# Interface swaps in a nanobody designed against ThiS

The target is the bacterial thiamine biosynthesis protein ThiS.

Target sequence: MLVYVNGRQQEVPEGSTVADLINLLEVQPRRIAVERNRQLVRRAAFADTSLAPEDRIEIVTLVGGG

Starting nanobody, numbered sequentially along the chain: QVQLVETGGGLVQPGGSLRLSCTASGFTFSEYVMFWVRQAPGKGLEWLSSIFIDPSNTSYADSVKGRFTISRDNAKNTLYLQMNSLQPDDTAVYFCARDPGPDEKPGGLYWGQGTQVTVSS

Predicted structure:
């Protein structure tokens, strides 16, 4: 299925969660914020938030360290 | 469990000031980098400011530099954001957030519930 991550199309397996997406993309920065369809996805919900086709995911790195 | 509670939001006129507070519990507050982040209606998340373990070490986004001041009182487990010269474009929900820590896996920040700030005449 296709979703959008930071405005780019991304193919993910059906049933993928936000946690699965973070792993798939090999996101390295620890200081991230995740939005799904303009809604903050809290850290505790990463594994329980299932992706749907055409979802718009924003992964924002918080830069405040240097 | 990590808990962050923001207070101090409200309605203010353009040019006005507000001071936000974030009370922390469930962790050793003084050992973590803290952030302020906002979300305007219909917009994405915008990082505003960071304060490091050394409270004199701070950073600001260009959009708020000179108007907003981050500070912390480690004895009271409280993070602050002083907001001056507020304009309508500053209208947003303001979140306090905690850094995950140096040894934690990538898993995102810990967030408060947010406090609404509305700048309108």
């Amino acid at each position: 299925m296709l979703v959008y991550v930071n405005g780019r199309q991304q193919e993910v397996p059906e049933g993928s969660t936000v946690a699965d997406l973070i792993n798939l993309l090999e996101v390295q920065p620890r200081r991230i914020a995740v939005e799904r369809n303009r809604q903050l996805v809290r850290r505790a919900a990463f594994a329980d938030t299932s992706l749907a086709p055409e979802d718009r995911i924003e992964i924002v790195t918080l830069v405040g360290g240097g | 469990q990590v808990q962050l509670v923001e207070t101090g939001g409200g309605l203010v006129q353009p040019g006005g000031s507000l001071r936000l507070s974030c009370t922390a519990s469930g962790f050793t507050f003084s050992e973590y980098v803290m952030f302020w982040v906002r979300q305007a209606p219909g917009k994405g998340l915008e990082w505003l400011s960071s304060i490091f373990i050394d409270p004199s070490n701070t950073s600001y986004a260009d959009s708020v530099k000179g108007r907003f001041t981050i500070s912390r009182d480690n004895a009271k487990n409280t993070l602050y954001l002083q907001m001056n010269s507020l304009q309508p474009d500053d209208t947003a929900v303001y979140f306090c957030a905690r850094d995950p820590g140096p040894d934690e896996k990538p898993g995102g920040l810990y967030w408060g519930q947010g406090t609404q700030v509305t700048v309108s005449s």

All structures and changes in binding reported here are computational predictions, not measurements.

## Trial 1: p.Phe52Tyr and p.Glu104Asp

The starting design is the first template. Binder Phe52 in CDR2 rests on target Gly64, and binder Glu104 in CDR3 forms a salt bridge with target Arg43. The variant with p.Phe52Tyr and p.Glu104Asp shows roughly unchanged predicted binding, so the template stays. Its pose is too uncertain to assign contacts. Both swaps are conservative, keeping a ring and a negative charge, which may explain the tolerance.

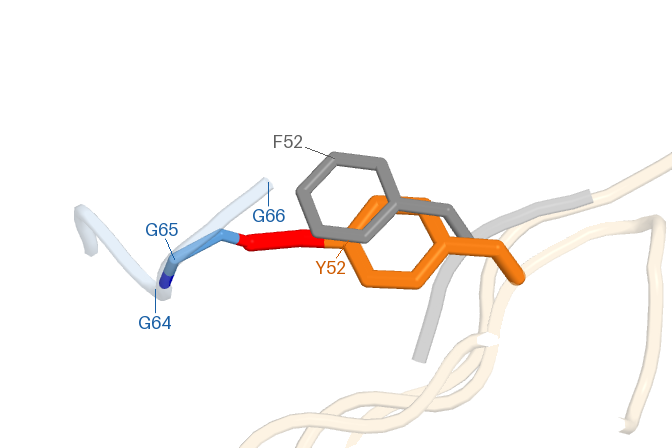
The p.Phe52Tyr swap, with the old side chain in gray, the new one in orange, and target Gly64, Gly65 and Gly66 in blue. Each close-up shows one of several predicted models, with close polar atoms joined by dashes; the text goes by what most predictions agree on, which may be fewer bonds.

## Trial 2: p.Tyr110Thr

This swap replaces a binder CDR3 ring that lies against target Arg43. Predicted binding is weakened relative to the template, and tyrosine stays. The variant cannot be placed reliably, but a short, branched side chain may suit this position poorly.

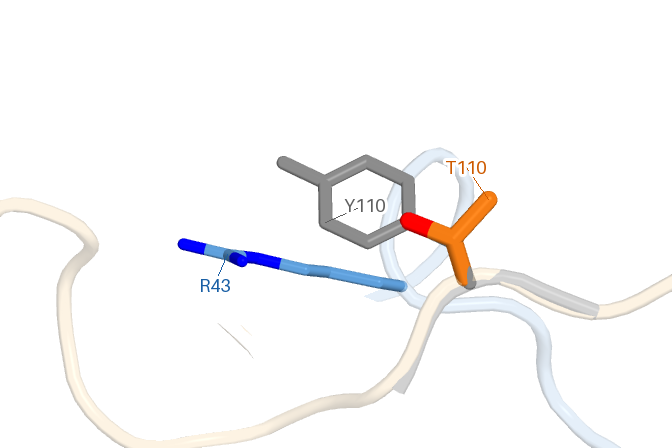
The p.Tyr110Thr swap beside target Arg43.

## Trial 3: p.Gly101Trp and p.Lys105Phe

In binder CDR3, the Gly101 backbone hydrogen-bonds to target Arg30, while Lys105 only grazes target Arg43. Following p.Gly101Trp and p.Lys105Phe, the modelled complex shows impaired binding, and neither is kept. No dependable pose emerges. The large rings may crowd the loop or alter its shape, though either swap could be responsible.

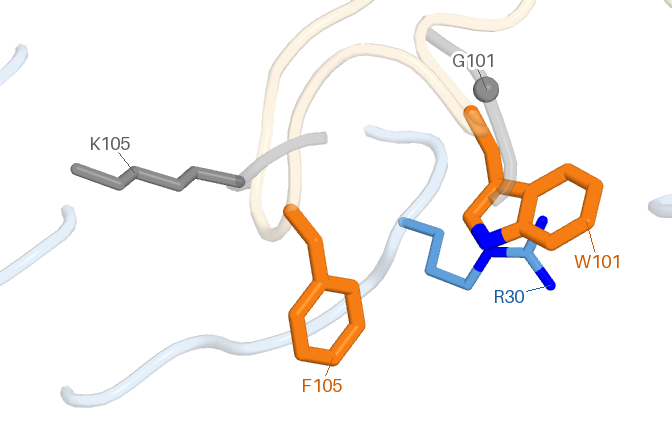
The p.Gly101Trp and p.Lys105Phe swaps with target Arg30.

## Trial 4: p.Ser59Thr and p.Asp99Asn

Binder Ser59 in CDR2 touches target Gly64, and binder Asp99 in CDR3 forms salt bridges with target Arg30 and Arg31. The variant carrying both swaps is predicted to bind worse and is dropped. Its contacts are unresolved. Removing a negative charge beside these arginines is a plausible cause, although the threonine may contribute.

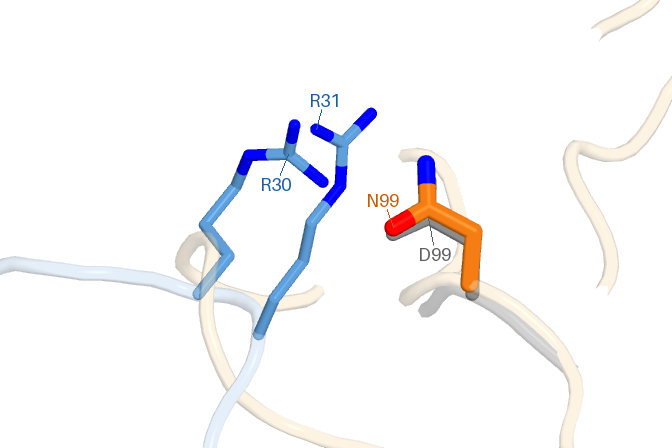
The p.Asp99Asn swap, overlaid on the template's pose, with target Arg30 and Arg31.

## Trial 5: p.Pro102Gln and p.Tyr110Arg

Both swaps fall in binder CDR3, where Pro102 brushes target Arg30 and Tyr110 rests on target Arg43. Computed affinity turns out about the same, and the template is retained.

Binder Gln102 remains peripheral, and Arg110 finds no stable partner. Binder Glu104 and Gly108 lose their bonds to target Arg43, and binder Ser59 leaves target Gly64. New hydrogen bonds may compensate, joining binder Ser50 to the target Val63 backbone and the binder Pro106 backbone to target Arg43.

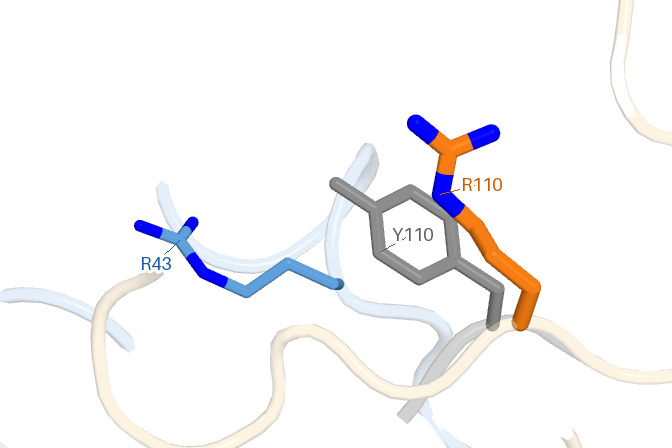
The p.Tyr110Arg swap beside target Arg43.

## Trial 6: p.Phe52Gly

This swap removes the binder CDR2 ring that sits on target Gly64. The p.Phe52Gly variant shows improved predicted binding and becomes the template.

Binder Gly52 only skims target Gly65, and binder Trp47 and Ser59 lose contact with target Gly64. However, binder Val33 now meets target Gly65, while binder Ser50 and Asn57 hydrogen-bond to the target backbone at Val63 and Gly65, respectively. Removing the ring probably lets the target's glycine-rich tail, which offers mostly backbone, settle against these polar side chains.

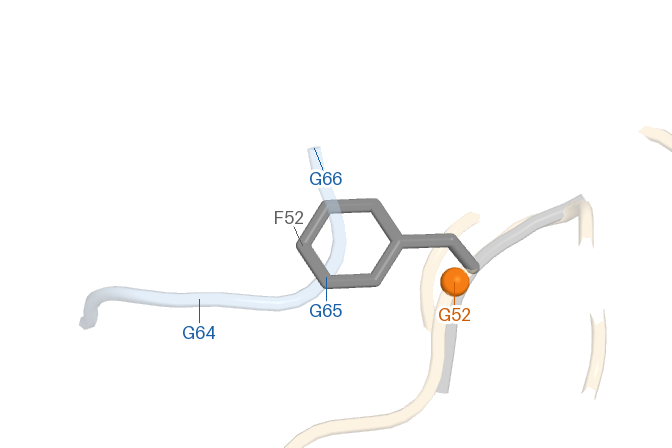
The p.Phe52Gly swap with target Gly64, Gly65 and Gly66.

## Trial 7: p.Pro106Ile and p.Leu109His

In CDR3, binder Pro106 lies along the target loop from Val27 to Arg30. Binder Leu109 nestles against target Arg31 and Leu62 and pairs backbone to backbone with target Ile32. With both swaps, predicted binding is greatly weakened relative to the template, which stays. The pose is uncertain, but polar histidine plausibly fits badly where leucine supplies nonpolar packing. A cost from replacing the proline cannot be excluded.

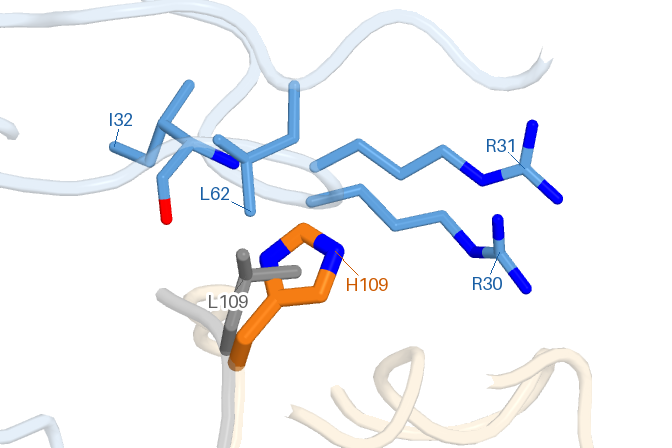
The p.Leu109His swap among target Arg30, Arg31, Ile32 and Leu62.

## Trial 8: p.Gly52Leu and p.Lys105Trp

Binder Gly52 in CDR2 and Lys105 in CDR3 make only marginal contact, with target Gly65 and Arg43, respectively. Following the two swaps, the complex shows impaired binding in the model, and both are discarded. The new contacts cannot be established. Leucine may refill the space beside the target's tail, though the tryptophan's effect is not separated.

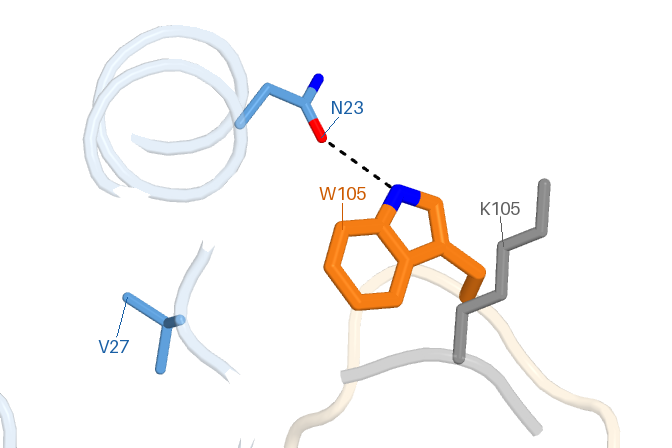
The p.Lys105Trp swap with target Asn23 and Val27.

## Trial 9: p.Pro106Thr and p.Gly107Leu

Binder Pro106 in CDR3 contacts target Val27 through Arg30, and the backbone of its neighbour Gly107 hydrogen-bonds to target Arg43. The double variant is predicted to bind better and is kept as the new template.

The two positions roughly exchange partners. Binder Thr106 leans on target Arg43 and bonds to it through its own backbone, while binder Leu107 reaches target Val27, Arg30 and Ile32. Target Arg30 loses its salt bridge with binder Asp99 but gains a hydrogen bond with the binder Glu104 backbone. Covering a partly hydrophobic patch with leucine may drive the gain, but neither swap is tested alone.

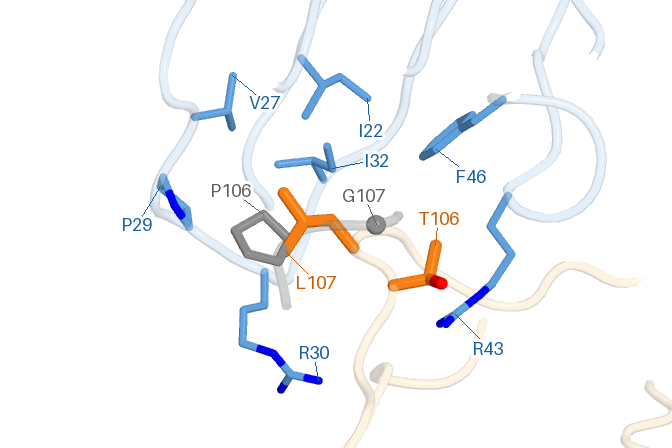
The p.Pro106Thr and p.Gly107Leu swaps among target residues including Val27, Arg30, Ile32 and Arg43.

## Trial 10: p.Ile53Arg and p.Asp99Glu

Binder Ile53 in CDR2 scarcely reaches target Gly65, while binder Asp99 in CDR3 lies against target Arg31 in a salt bridge. Predicted affinity following these swaps turns out far higher, and both enter the template.

Binder Arg53 and Glu99 keep the same contacts as their predecessors, and binder Trp47 loses contact with target Val63. The longer glutamate might improve the salt bridge's geometry, but the contacts do not explain so large a gain or show which swap supplies it.

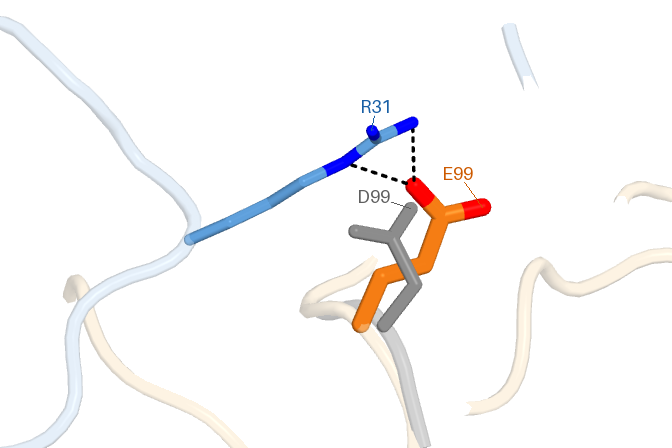
The p.Asp99Glu swap beside target Arg31.

## Trial 11: p.Pro102Tyr and p.Gly108Leu

In binder CDR3, Pro102 grazes target Arg30, while the Gly108 backbone hydrogen-bonds to target Arg43 and to the target Arg30 backbone. The variant with both swaps shows sharply reduced predicted binding and is set aside. No trustworthy pose is available. A side chain at binder position 108 may obstruct the close backbone approach, although the tyrosine could also contribute.

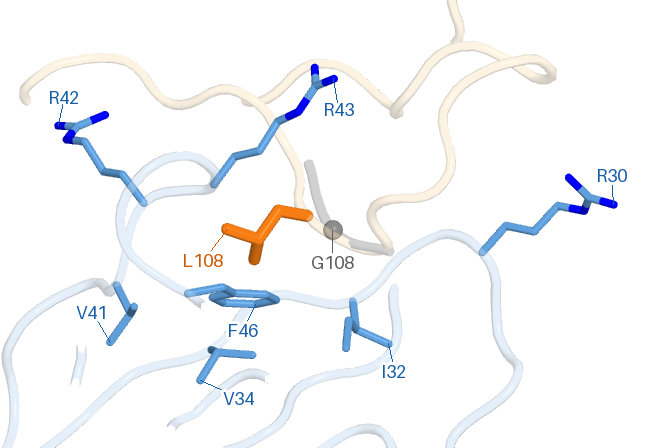
The p.Gly108Leu swap among target residues including Arg30, Ile32, Arg43 and Phe46.

## Trial 12: p.Ser50Asp

Binder Ser50 in CDR2 hydrogen-bonds to the target Val63 backbone and touches target Gly64. With p.Ser50Asp, computed binding is weaker than the template's, so serine remains.

Binder Asp50 still touches target Gly64 but bonds to the target Gly65 backbone instead. Packing is lost between binder Val33 and target Arg31, and between binder Leu109 and target Ile32. Unlike serine, charged aspartate cannot donate a hydrogen bond from its side chain, which may shift the tail and loosen nearby contacts.

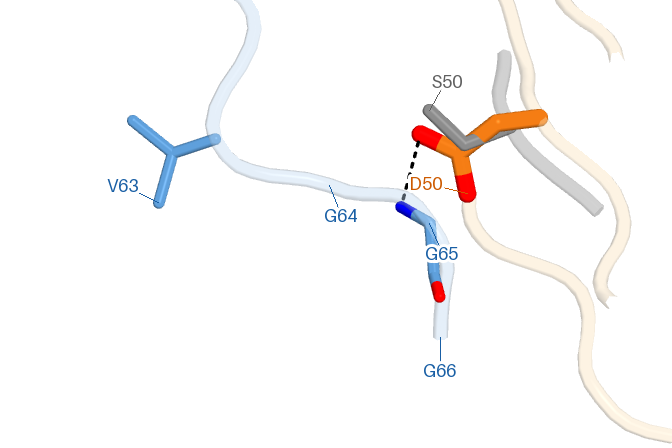
The p.Ser50Asp swap beside target Val63 through Gly66.

## Trial 13: p.Phe35Ser and p.Gly108Ala

Binder Phe35 in CDR1 presses against target Leu62, and binder Gly108 in CDR3 bonds through its backbone to target Arg30 and Arg43. The double variant is expected to bind far worse and is dropped. Its placement is unreliable. Lost hydrophobic packing at position 35, crowding by the methyl group at position 108, or both could account for the result.

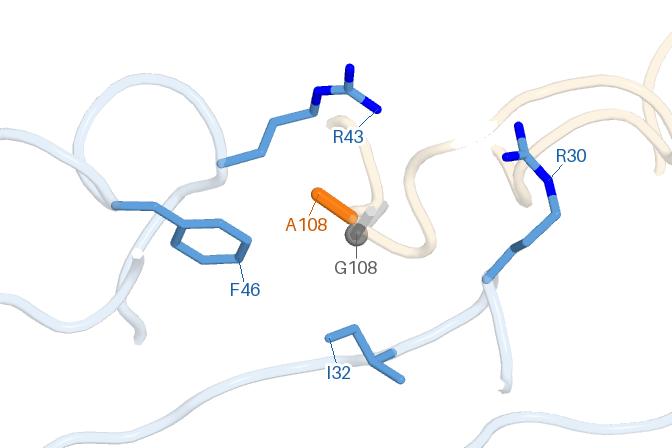
The p.Gly108Ala swap, overlaid on the template's pose, with target Arg30, Ile32, Arg43 and Phe46.

## Trial 14: p.Phe35His

Here only the binder CDR1 ring against target Leu62 changes. Modelled affinity following p.Phe35His turns out far lower, and phenylalanine stays. Although the pose is unresolved, this single swap suggests that the position needs a hydrophobic side chain and that a polar ring cannot substitute. The serine in trial 13 could therefore explain much of that loss.

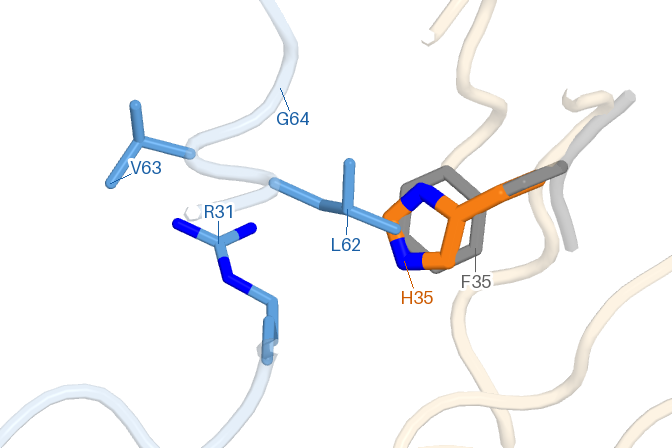
The p.Phe35His swap with target Arg31, Leu62, Val63 and Gly64.

## Trial 15: p.Asn57Tyr and p.Tyr110Phe

Binder Asn57 in CDR2 touches target Gly65 and hydrogen-bonds to its backbone, while binder Tyr110 in CDR3 lies against target Arg43. The variant with both swaps shows reduced predicted binding and is not carried forward. Each new ring keeps the same packing partner, but the bond to target Gly65 disappears. That loss is a likely cause, though removing the hydroxyl from binder position 110 may also matter.

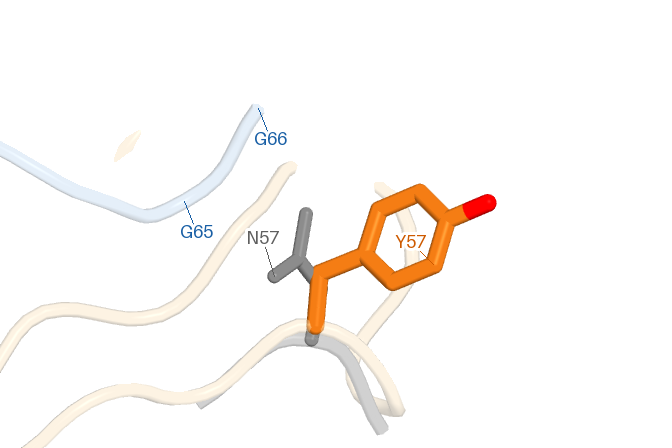
The p.Asn57Tyr swap beside target Gly65 and Gly66.

## Trial 16: p.Pro100Leu and p.Thr106Asp

In CDR3, binder Pro100 rests on target Arg30 and Arg31, and binder Thr106 engages target Arg43 through packing and a backbone hydrogen bond. Following both swaps, the complex shows severely impaired predicted binding, and the template stands.

Binder Leu100 touches target Arg30 and bonds to it through its backbone, and binder Asp106 forms a salt bridge with target Arg43. Binder Val37, Trp47 and Leu107 also gain packing. However, binder Glu104 loses its bonds to target Arg30 and Arg43, and binder Glu99 loses its packing against target Arg31. The new aspartate may compete with binder Glu104 for the same arginine, while removing proline may loosen the loop.

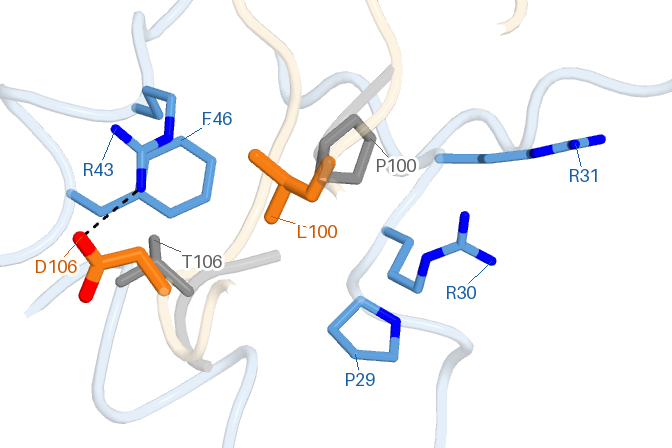
The p.Pro100Leu and p.Thr106Asp swaps with target Pro29, Arg30, Arg31, Arg43 and Phe46.

## Final design and target preferences

The best design is the template from trial 10. It carries p.Phe52Gly, p.Ile53Arg, p.Asp99Glu, p.Pro106Thr and p.Gly107Leu, has a confidently modelled interface, and is predicted to bind far better than the start.

Final sequence: QVQLVETGGGLVQPGGSLRLSCTASGFTFSEYVMFWVRQAPGKGLEWLSSIGRDPSNTSYADSVKGRFTISRDNAKNTLYLQMNSLQPDDTAVYFCAREPGPDEKTLGLYWGQGTQVTVSS

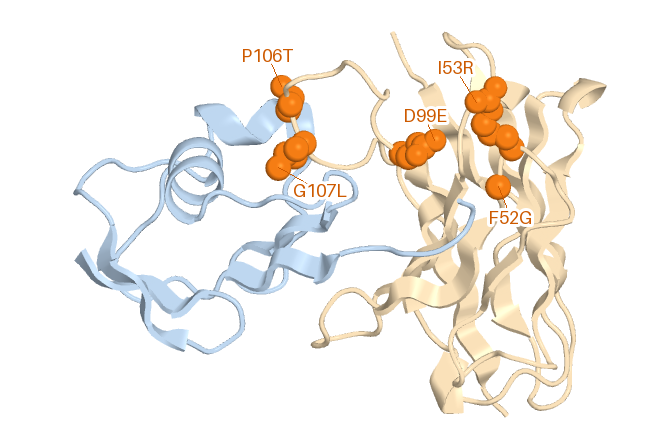
The final complex, with the target in pale blue, the binder in pale orange and the side chains that differ from the start as orange spheres.

The predictions favor a CDR3 that meets the target's arginines with both charge and backbone hydrogen bonds. Binder Glu99 and Glu104 pair with target Arg31 and Arg43, while binder Gly101, Thr106 and Gly108 offer backbone to target Arg30 or Arg43. Binder Pro100 and Tyr110 add packing against these arginines.

They also favor hydrophobic side chains on the nonpolar patches: binder Leu107 on target Val27 and Ile32, and binder Phe35 and Leu109 on target Leu62. Binder framework residues Phe95 and Trp111 cover target Leu40, though no trial varies them. For the target's tail, the preferred binder arrangement is open space at position 52, with small, neutral hydrogen-bonding side chains at 50 and 57.

Single swaps argue against a polar ring at binder position 35, aspartate at 50, phenylalanine at 52 and threonine at 110. Paired swaps caution, less firmly, against neutralizing position 99, enlarging the glycines at 101 and 108, placing histidine at 109, or adding a salt bridge at the expense of an existing one.